# Mutating a nanobody against a bacterial phosphatidylethanolamine-binding protein

The target, a phosphatidylethanolamine-binding protein from Pseudomonadota: MRKSLMALSLLALSIGSAAAADFSLSIPGLKDGGTAPETMVLNGMDCKGGNISPELAWKGAPAGTKSFALTFYDPDAPTGSGFWHWAVLDIPATATGLPAGAGEPSKGQLPKGARIGNSDFGDPSYAGPCPPVGSGAHRLQFVLHALKTEKLPDLAGKTGALTGFLVNANEIARASFTLKLAR

The starting nanobody: DVQLVESGGGLVQPGGSLRLSCAASGFISRLKWMGWFRQAPGKEREFIGAILIKTGITWYAYSEKGRFTISRDNSKNTLYLQMNSLRPEDTAVYYCAATEKAYAKKEDFVYWGQGTLVTVSS

Predicted complex (target, then binder):
Amino acid sequence: MRKSLMALSLLALSIGSAAAADFSLSIPGLKDGGTAPETMVLNGMDCKGGNISPELAWKGAPAGTKSFALTFYDPDAPTGSGFWHWAVLDIPATATGLPAGAGEPSKGQLPKGARIGNSDFGDPSYAGPCPPVGSGAHRLQFVLHALKTEKLPDLAGKTGALTGFLVNANEIARASFTLKLAR
Amino acid sequence: DVQLVESGGGLVQPGGSLRLSCAASGFISRLKWMGWFRQAPGKEREFIGAILIKTGITWYAYSEKGRFTISRDNSKNTLYLQMNSLRPEDTAVYYCAATEKAYAKKEDFVYWGQGTLVTVSS
């Protein structure tokens, strides 16, 4: 009695674990999930922060990246549609970060070709968080979007939501960094 | 060259409601926020709240939550304050104010109306 075992070789491609993910965003001196420092908080309304955008650093952008967009968004803001604090568009693919204070347009600290879309205050600048007292901890989400196009249309700078739509339509990867703030 | 004119003040009984109006005219294209302050007799002027003209985002003083609502009709350049459940301690002169700063503090409001008196008394 010869039992012929047909060994069907199933070549399982093991996709590497999440520990092999290369595209990352960091804020020097801060921990992902940590508390937003006073320097980032709005200087206006009920808040007395610095209104300074943080330094950002990134690495590991995937092949095919033609530009980046950086968004800073609070989904927990009681507006019915969150709050868009900052959008930096058309960041060249060669860039590896933004300096602290890049959200102040008058300082000219953006990489060549980059531009700032409107915050939900309606101006093309960084607007620091100022969550309402008693509204709980807000998730303050930085997302760096690697894009398949070098530039976004001018409409991407009109509103945070439209900017997000156009960014997401051109995204090939993202890296995130979340801070929290309660008052 | 910015003029703010309040109206709608008067006598109201406790528990009543009142709507104040503020008409803006002149060189108003640079205004970012319009808002309401009040000053009770013998007290410092206090901030009630403001509205961001471009987007309609509202900013209320900590102490004024729930009874007062700020709105604006952009087609008429008119700011409103709806006051409900009025109390005798709401008796004050109510001022319309504005600022050209987008990230305004209360101290940045530099354009002022003449005020309208609200008296809450039985």
């Amino acid at each position: 009695m010869r039992k012929s075992l047909m060994a069907l070789s199933l070549l399982a491609l093991s996709i590497g674990s999440a520990a092999a993910a290369d595209f990352s965003l960091s804020i020097p001196g801060l921990k992902d999930g940590g508390t937003a420092p006073e320097t980032m908080v709005l200087n206006g309304m009920d808040c007395k922060g610095g209104n300074i955008s943080p330094e950002l650093a990134w690495k590991g952008a995937p092949a095919g990246t033609k530009s980046f967009a950086l968004t800073f968004y609070d989904p927990d803001a009681p507006t019915g549609s969150g709050f868009w604090h900052w959008a930096v568009l058309d960041i060249p693919a060669t860039a590896t970060g933004l300096p602290a204070g890049a959200g102040e347009p008058s300082k000219g600290q953006l990489p060549k070709g980059a531009r700032i879309g409107n915050s939900d205050f309606g101006d093309p600048s960084y607007a620091g968080p100022c969550p309402p007292v008693g509204s709980g901890a807000h998730r303050l989400q930085f997302v760096l979007h690697a894009l398949k196009t070098e530039k976004l249309p001018d409409l991407a700078g009109k509103t945070g939501a439209l900017t997000g739509f156009l960014v997401n339509a051109n995204e090939i990867a993202r890296a995130s960094f979340t801070l929290k703030l309660a008052r | 060259d910015v003029q703010l004119v309040e109206s709608g003040g008067g006598l109201v009984q406790p528990g009543g409601s009142l709507r104040l109006s503020c008409a803006a005219s002149g060189f108003i294209s640079r205004l970012k926020w319009m808002g309401w302050f009040r000053q009770a007799p013998g007290k410092e002027r206090e901030f009630i709240g403001a509205i961001l003209i471009k987007t309609g985002i509202t900013w209320y003083a900590y102490s004024e939550k729930g009874r007062f609502t700020i709105s604006r009709d952009n087609s008429k350049n008119t700011l409103y304050l709806q006051m409900n459940s009025l109390r005798p301690e709401d008796t004050a002169v109510y001022y319309c104010a504005a600022t050209e700063k987008a990230y305004a503090k209360k101290e940045d409001f530099v354009y002022w109306g003449q005020g309208t008196l609200v008296t809450v008394s039985s």

The site consists mostly of target loops. One stretch, L42 to K48, includes hydrophobic M45 and acidic D46. Another, D120 to A127, offers aromatic F121, acidic D123 and polar S125. Target V133 and the strand residue F83 also take part.

The nanobody meets this surface with K32 and W33 in CDR1; L52, K54, I57 and W59 in CDR2; Y103, A104 and K105 in CDR3; and framework Y62. Numbering is sequential along each chain and follows no antibody scheme.

All structures and binding effects here are computed predictions, so none should be taken as an experimental result. Mutations are always in the binder, and each mutant is built on and compared with the reference, meaning the best design so far.

## 1. K32E + I57L + Y103F

Binder K32 forms a salt bridge with target D123, and I57 rests against target F83. Y103 sits among target L42, F121 and A127 while hydrogen bonding to S125. Together, the mutations are predicted to impair binding, so the start remains the reference.

The mutant cannot be placed reliably on the target. Repulsion between the new glutamate and target D123 is plausible, but the effects of these mutations cannot be separated.

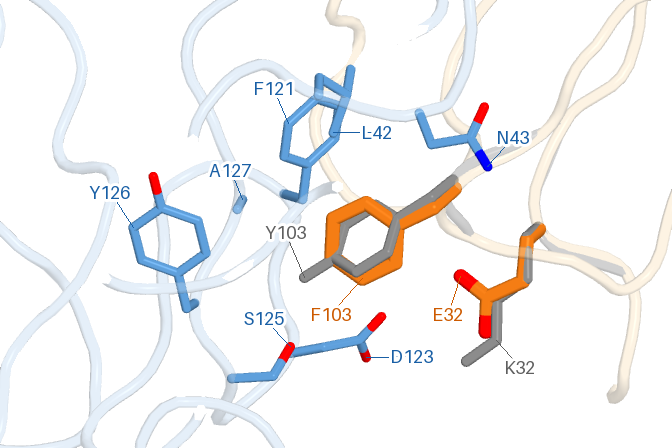
Y103F and K32E laid onto the reference pose near target L42, F121 and D123, with old side chains gray, new ones orange and target residues blue. Here and below, any dashes link polar atoms that lie close in one sampled model; the text counts only contacts that most of the models share.

## 2. A104P

In CDR3, A104 makes a backbone-to-backbone hydrogen bond with target M45. Proline here is predicted to improve binding greatly, and this mutant becomes the reference.

P104 makes the same bond, so the contacts do not explain the gain. Proline's ring restricts backbone rotation, which may hold the loop in its binding shape and reduce the cost of ordering it.

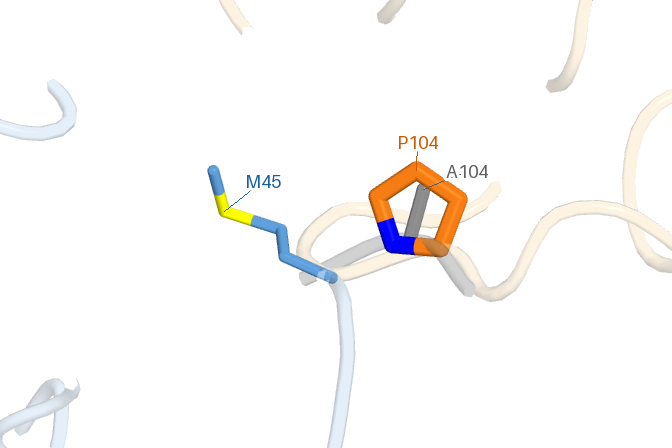
A104P beside target M45.

## 3. W33I + Y103D + K105S

Binder W33 lies against target M45 and F121. Y103 contacts target L42, F121, A127 and S125, while K105 hydrogen bonds to target N43. This combination is expected to hurt badly and is dropped.

No dependable binding pose emerges. Removing aromatic rings and putting a carboxylate beside a hydrophobic patch probably costs both packing and desolvation energy, although K105S may contribute too.

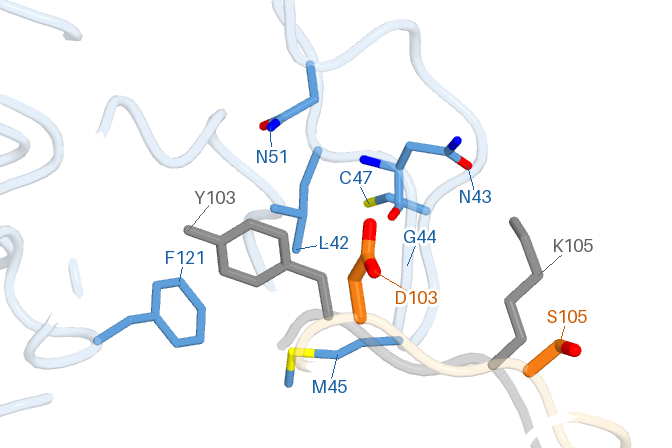
Y103D and K105S overlaid on the reference pose, with target L42, N43, M45 and F121.

## 4. K54H + W59N + K105Q

In the reference, K54 touches target G122, hydrogen bonds to its backbone and pairs with target D123. W59 leans on target M45 and hydrogen bonds to D46, and K105 bonds to target N43. The mutant is predicted to impair binding severely, leaving the reference unchanged.

Its contacts are uncertain. The replacements can all hydrogen bond, but may be too short to reach the old partners. They also remove positive charge near target aspartates.

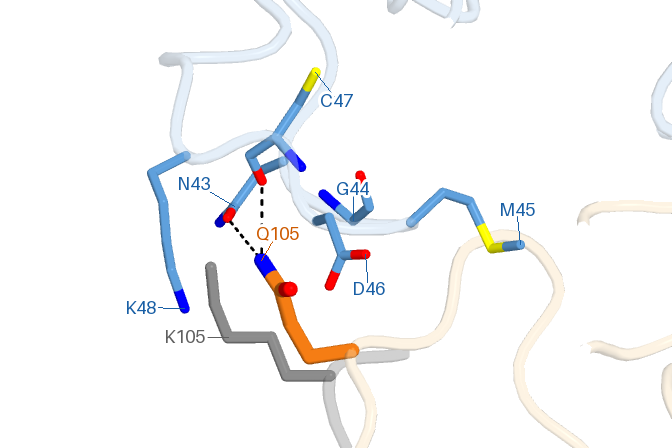
K105Q beside the target loop from N43 to K48.

## 5. A102R

Binder A102, in CDR3, only grazes target D123. Arginine is expected to help, and it joins A104P in the reference.

R102 lies along target D123, hydrogen bonds to target S125 and forms a salt bridge with target E104. A long, positive side chain probably suits this acidic, polar surface, which alanine can hardly reach. This comparison alone does not say which contact matters most.

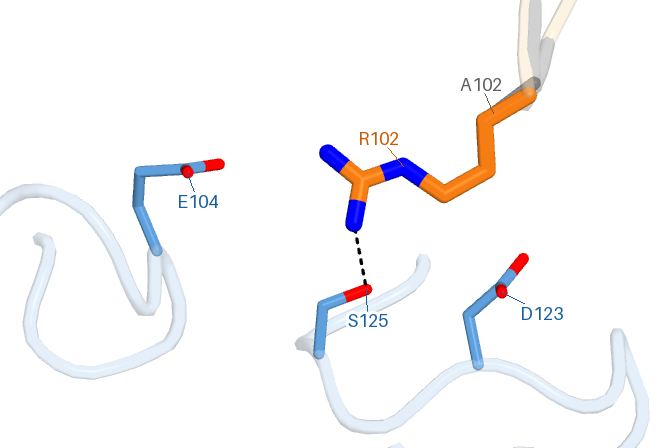
A102R with target E104, D123 and S125.

## 6. W59R + P104F + K105W

These binder residues all face the same target loop: W59 at M45 and D46, P104 at the M45 backbone, and K105 at N43 and G44. Replacing them together is predicted to impair binding sharply, and none of the mutations is kept.

The prediction settles on no clear pose. Losing proline's constraint, removing the ring beside target M45 and adding bulk to CDR3 could each be responsible.

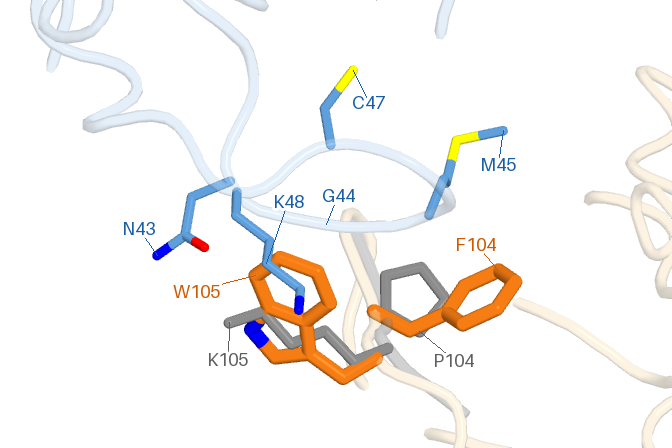
K105W and P104F superimposed on the reference pose near target N43, G44, M45 and K48.

## 7. T55S + K105L + K106R

T55, in CDR2, lightly brushes target D120, F121 and G122. Binder K105 lies against target N43 and G44 and hydrogen bonds to N43, while K106 has no consistent partner. The set is expected to hurt, so the reference stands.

S55 remains marginal, L105 touches target G44 and K48, and R106 gains a salt bridge with target D46. Losing contact with target N43 may outweigh that gain, though no mutation is tested alone.

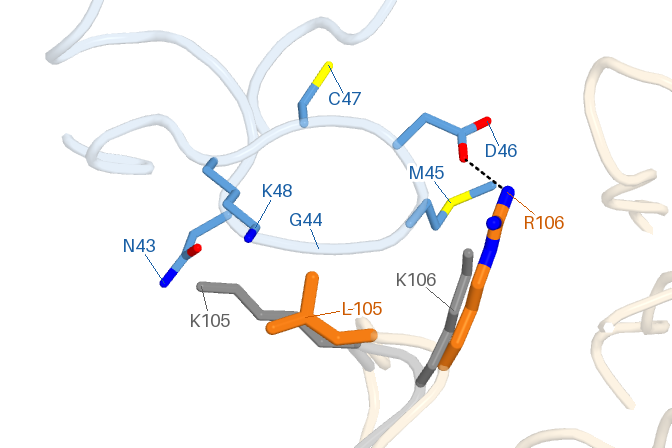
K105L and K106R facing target N43, G44, D46 and K48.

## 8. W59L + R102T + P104L

Binder W59 engages target M45 and D46, R102 reaches target E104, D123 and S125, and P104 bonds to the backbone of target M45. These mutations are predicted to impair binding greatly and are discarded.

There is no trustworthy pose to inspect. On chemical grounds, leucine lacks tryptophan's hydrogen bond donor and proline's rigidity, and threonine lacks arginine's reach and charge. Any of these losses could matter.

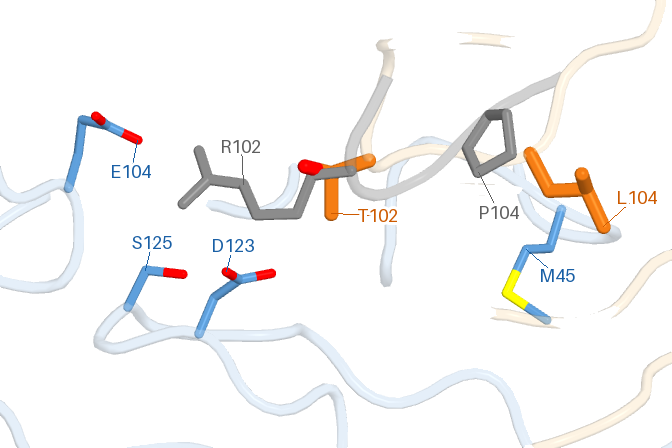
R102T and P104L laid onto the reference pose beside target M45, E104, D123 and S125.

## 9. R102K

Binder R102 pairs with target E104, touches D123 and hydrogen bonds to S125. With lysine, predicted binding is about the same, and arginine stays.

K102 keeps the contacts with target D123 and S125 but loses the salt bridge, while binder K54 gains one with D123. Either the bridge to target E104 contributes little or the new pairing compensates for it.

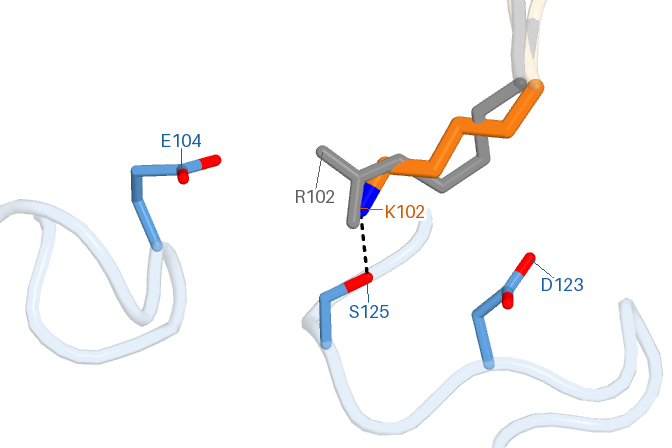
R102K near target E104, D123 and S125.

## 10. P104H

Binder P104 meets target M45 through a main-chain hydrogen bond. Histidine is expected to hurt a great deal, so proline is retained.

H104 keeps the bond and even adds packing against M45. Meanwhile, binder W59 loses its hydrogen bond to target D46 and picks up target C130 and P132, and binder I57 loses target F121. A less constrained CDR3 with a larger side chain may seat the nanobody differently, disturbing CDR2.

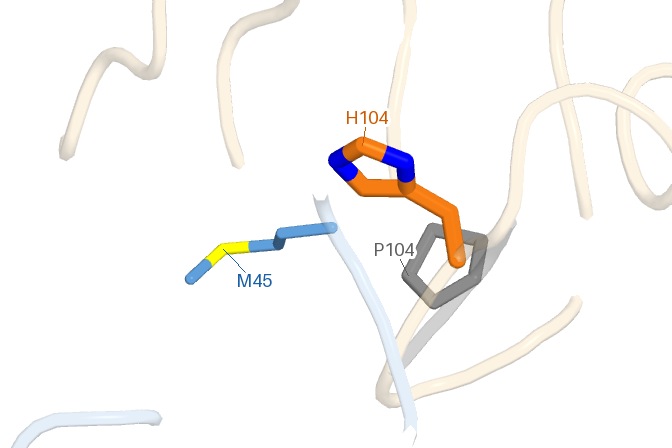
P104H next to target M45.

## 11. Y103M

The ring of binder Y103 nestles against target L42, F121 and A127, and the residue hydrogen bonds to S125. Methionine is predicted to impair binding strongly and is not carried forward.

M103 touches target L42 and N51 but loses F121, A127 and S125. Binder R102 also switches its salt bridge from target E104 to D123. Hydrophobicity alone seems insufficient here, perhaps because a flexible chain covers this patch less well than a flat ring.

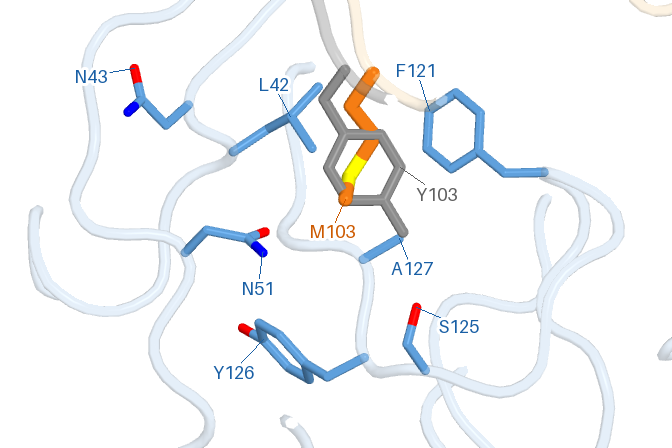
Y103M among target L42, N51, F121, S125 and A127.

## 12. T55V + K105F + K106R

Binder T55 skims target D120 to G122, K105 contacts target N43 and G44 with a hydrogen bond to the former, and K106 makes no lasting contact. This mutant is predicted to improve binding, and all its mutations enter the reference.

V55 now presses against target F121. F105 spans target N43, G44 and K48 without the hydrogen bond. R106 pairs with target D46, and binder K54 with target D123.

Mutant 7 also has K106R and its salt bridge, so the difference between the two lies at 55, 105 or both. Better nonpolar packing is a likely explanation, but no single mutation can take the credit.

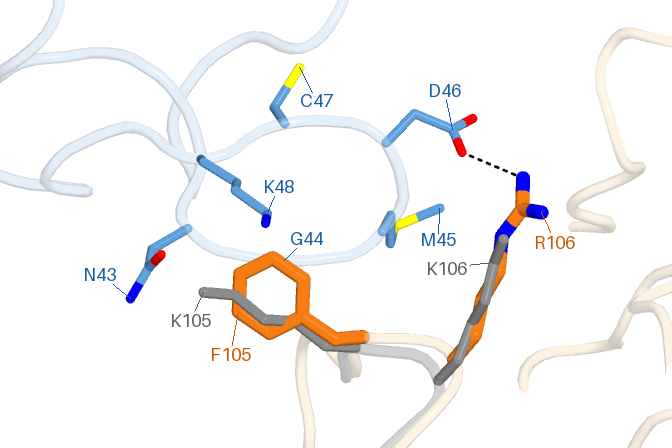
K105F and K106R facing target N43, G44, D46 and K48.

## 13. R102K

In the updated reference, R102 touches target D123 and hydrogen bonds to S125, with no salt bridge to target E104. Lysine is expected neither to help nor to hurt appreciably, so the reference keeps arginine.

K102 makes the same contacts. Together with mutant 9, this suggests that length and positive charge matter more than arginine's particular head group.

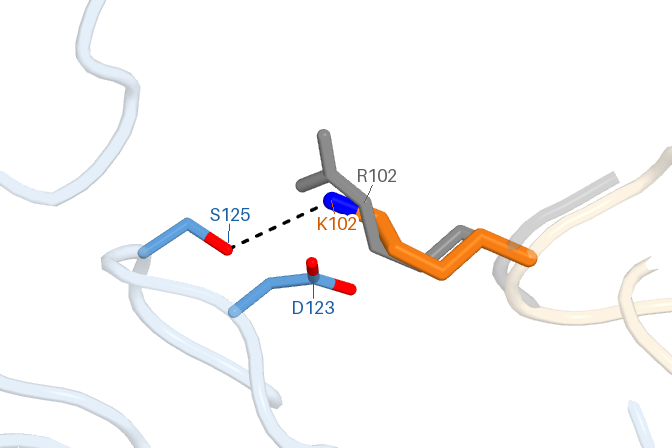
R102K alongside target D123 and S125.

## 14. P104G

Binder P104 still holds its backbone hydrogen bond with target M45. Swapping it for glycine is predicted to impair binding severely, and the mutation is dropped.

No reliable bound arrangement is found. Glycine is the smallest and most flexible residue, so crowding is an unlikely cause. The result fits a need for backbone constraint.

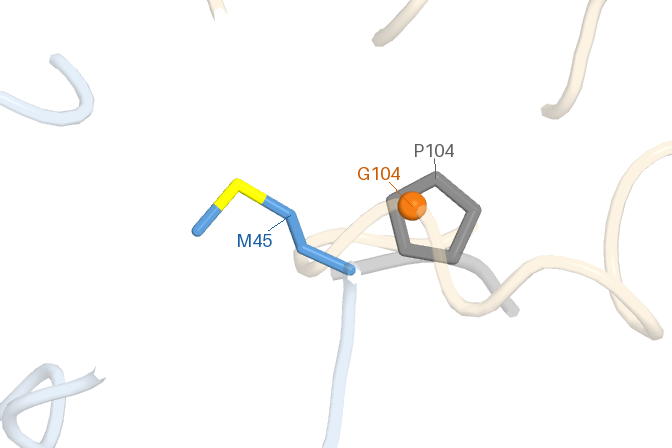
P104G with target M45.

## 15. Y103F

In this reference, Y103 rests on target L42, F121 and A127 and no longer hydrogen bonds to S125. Removing its hydroxyl leaves predicted binding essentially unchanged, and tyrosine stays.

F103 covers the same patch, so the ring appears to do the work. That points toward K32E or I57L as the trouble in mutant 1, though only tentatively, because tyrosine does bond to target S125 in the starting design.

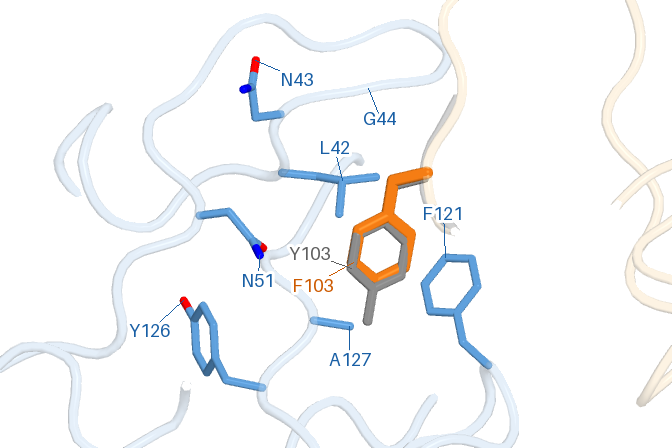
Y103F among target L42, F121 and A127.

## 16. P104M

The contact at binder P104 is again the backbone bond to target M45. Methionine is expected to hurt substantially, so the reference is unchanged.

M104 preserves the bond and binder F105 gains contact with target C47, but binder W59 loses both its packing and its hydrogen bond with target D46. As with histidine, replacing proline seems to unsettle the fit of CDR2.

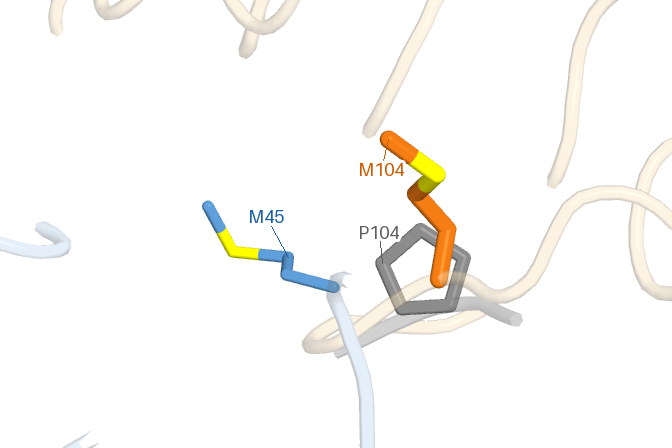
P104M beside target M45.

## 17. W59Y

Binder W59 lies across target M45 and D46 and hydrogen bonds to D46. Tyrosine is predicted to impair binding, so tryptophan remains.

Y59 retains only the contact with target M45. The larger indole probably covers the methionine while presenting its NH to the aspartate, a geometry that tyrosine does not reproduce.

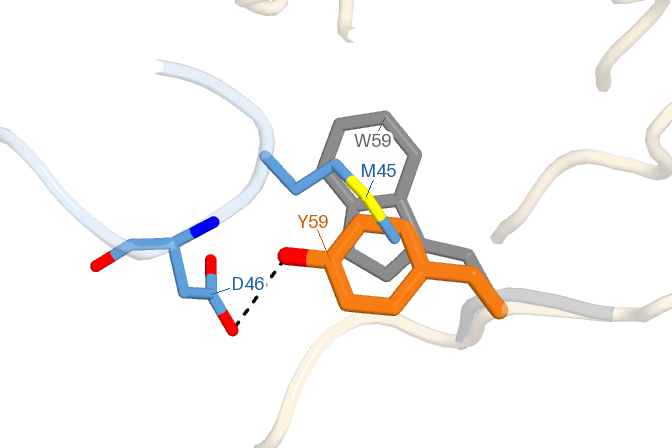
W59Y with target M45 and D46.

## The best design and what this target favors

The best design is mutant 12, which carries T55V + A102R + A104P + K105F + K106R relative to the start. These mutations together are predicted to improve binding greatly, and the interface is modelled with confidence.

Its sequence: DVQLVESGGGLVQPGGSLRLSCAASGFISRLKWMGWFRQAPGKEREFIGAILIKVGITWYAYSEKGRFTISRDNSKNTLYLQMNSLRPEDTAVYYCAATEKRYPFREDFVYWGQGTLVTVSS

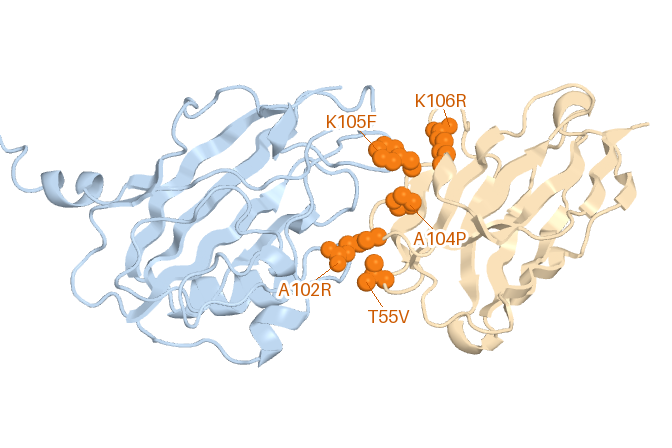
The whole final complex, with the target pale blue, the binder pale orange and side chains that differ from the start as orange spheres.

The predictions most clearly favor proline at binder position 104, opposite the backbone of target M45. They also favor an aromatic ring at 103, either tyrosine or phenylalanine, against target L42, F121 and A127, and tryptophan at 59 across target M45 and D46. At 102, a long positive side chain suits target D123 and S125, with arginine and lysine about equal.

Binder V55 on target F121, F105 over target N43, G44 and K48, and R106 paired with target D46 are favored only as a set. Binder W33, L52, K54, I57 and Y62 complete the modelled interface, though none is tested alone.

The predictions argue against replacing P104, even when its backbone bond survives, and against trading the ring at 103 for a flexible chain or shrinking W59. Acidic residues near target D123 or the hydrophobic patch also look unfavorable, although that evidence comes only from combined mutations.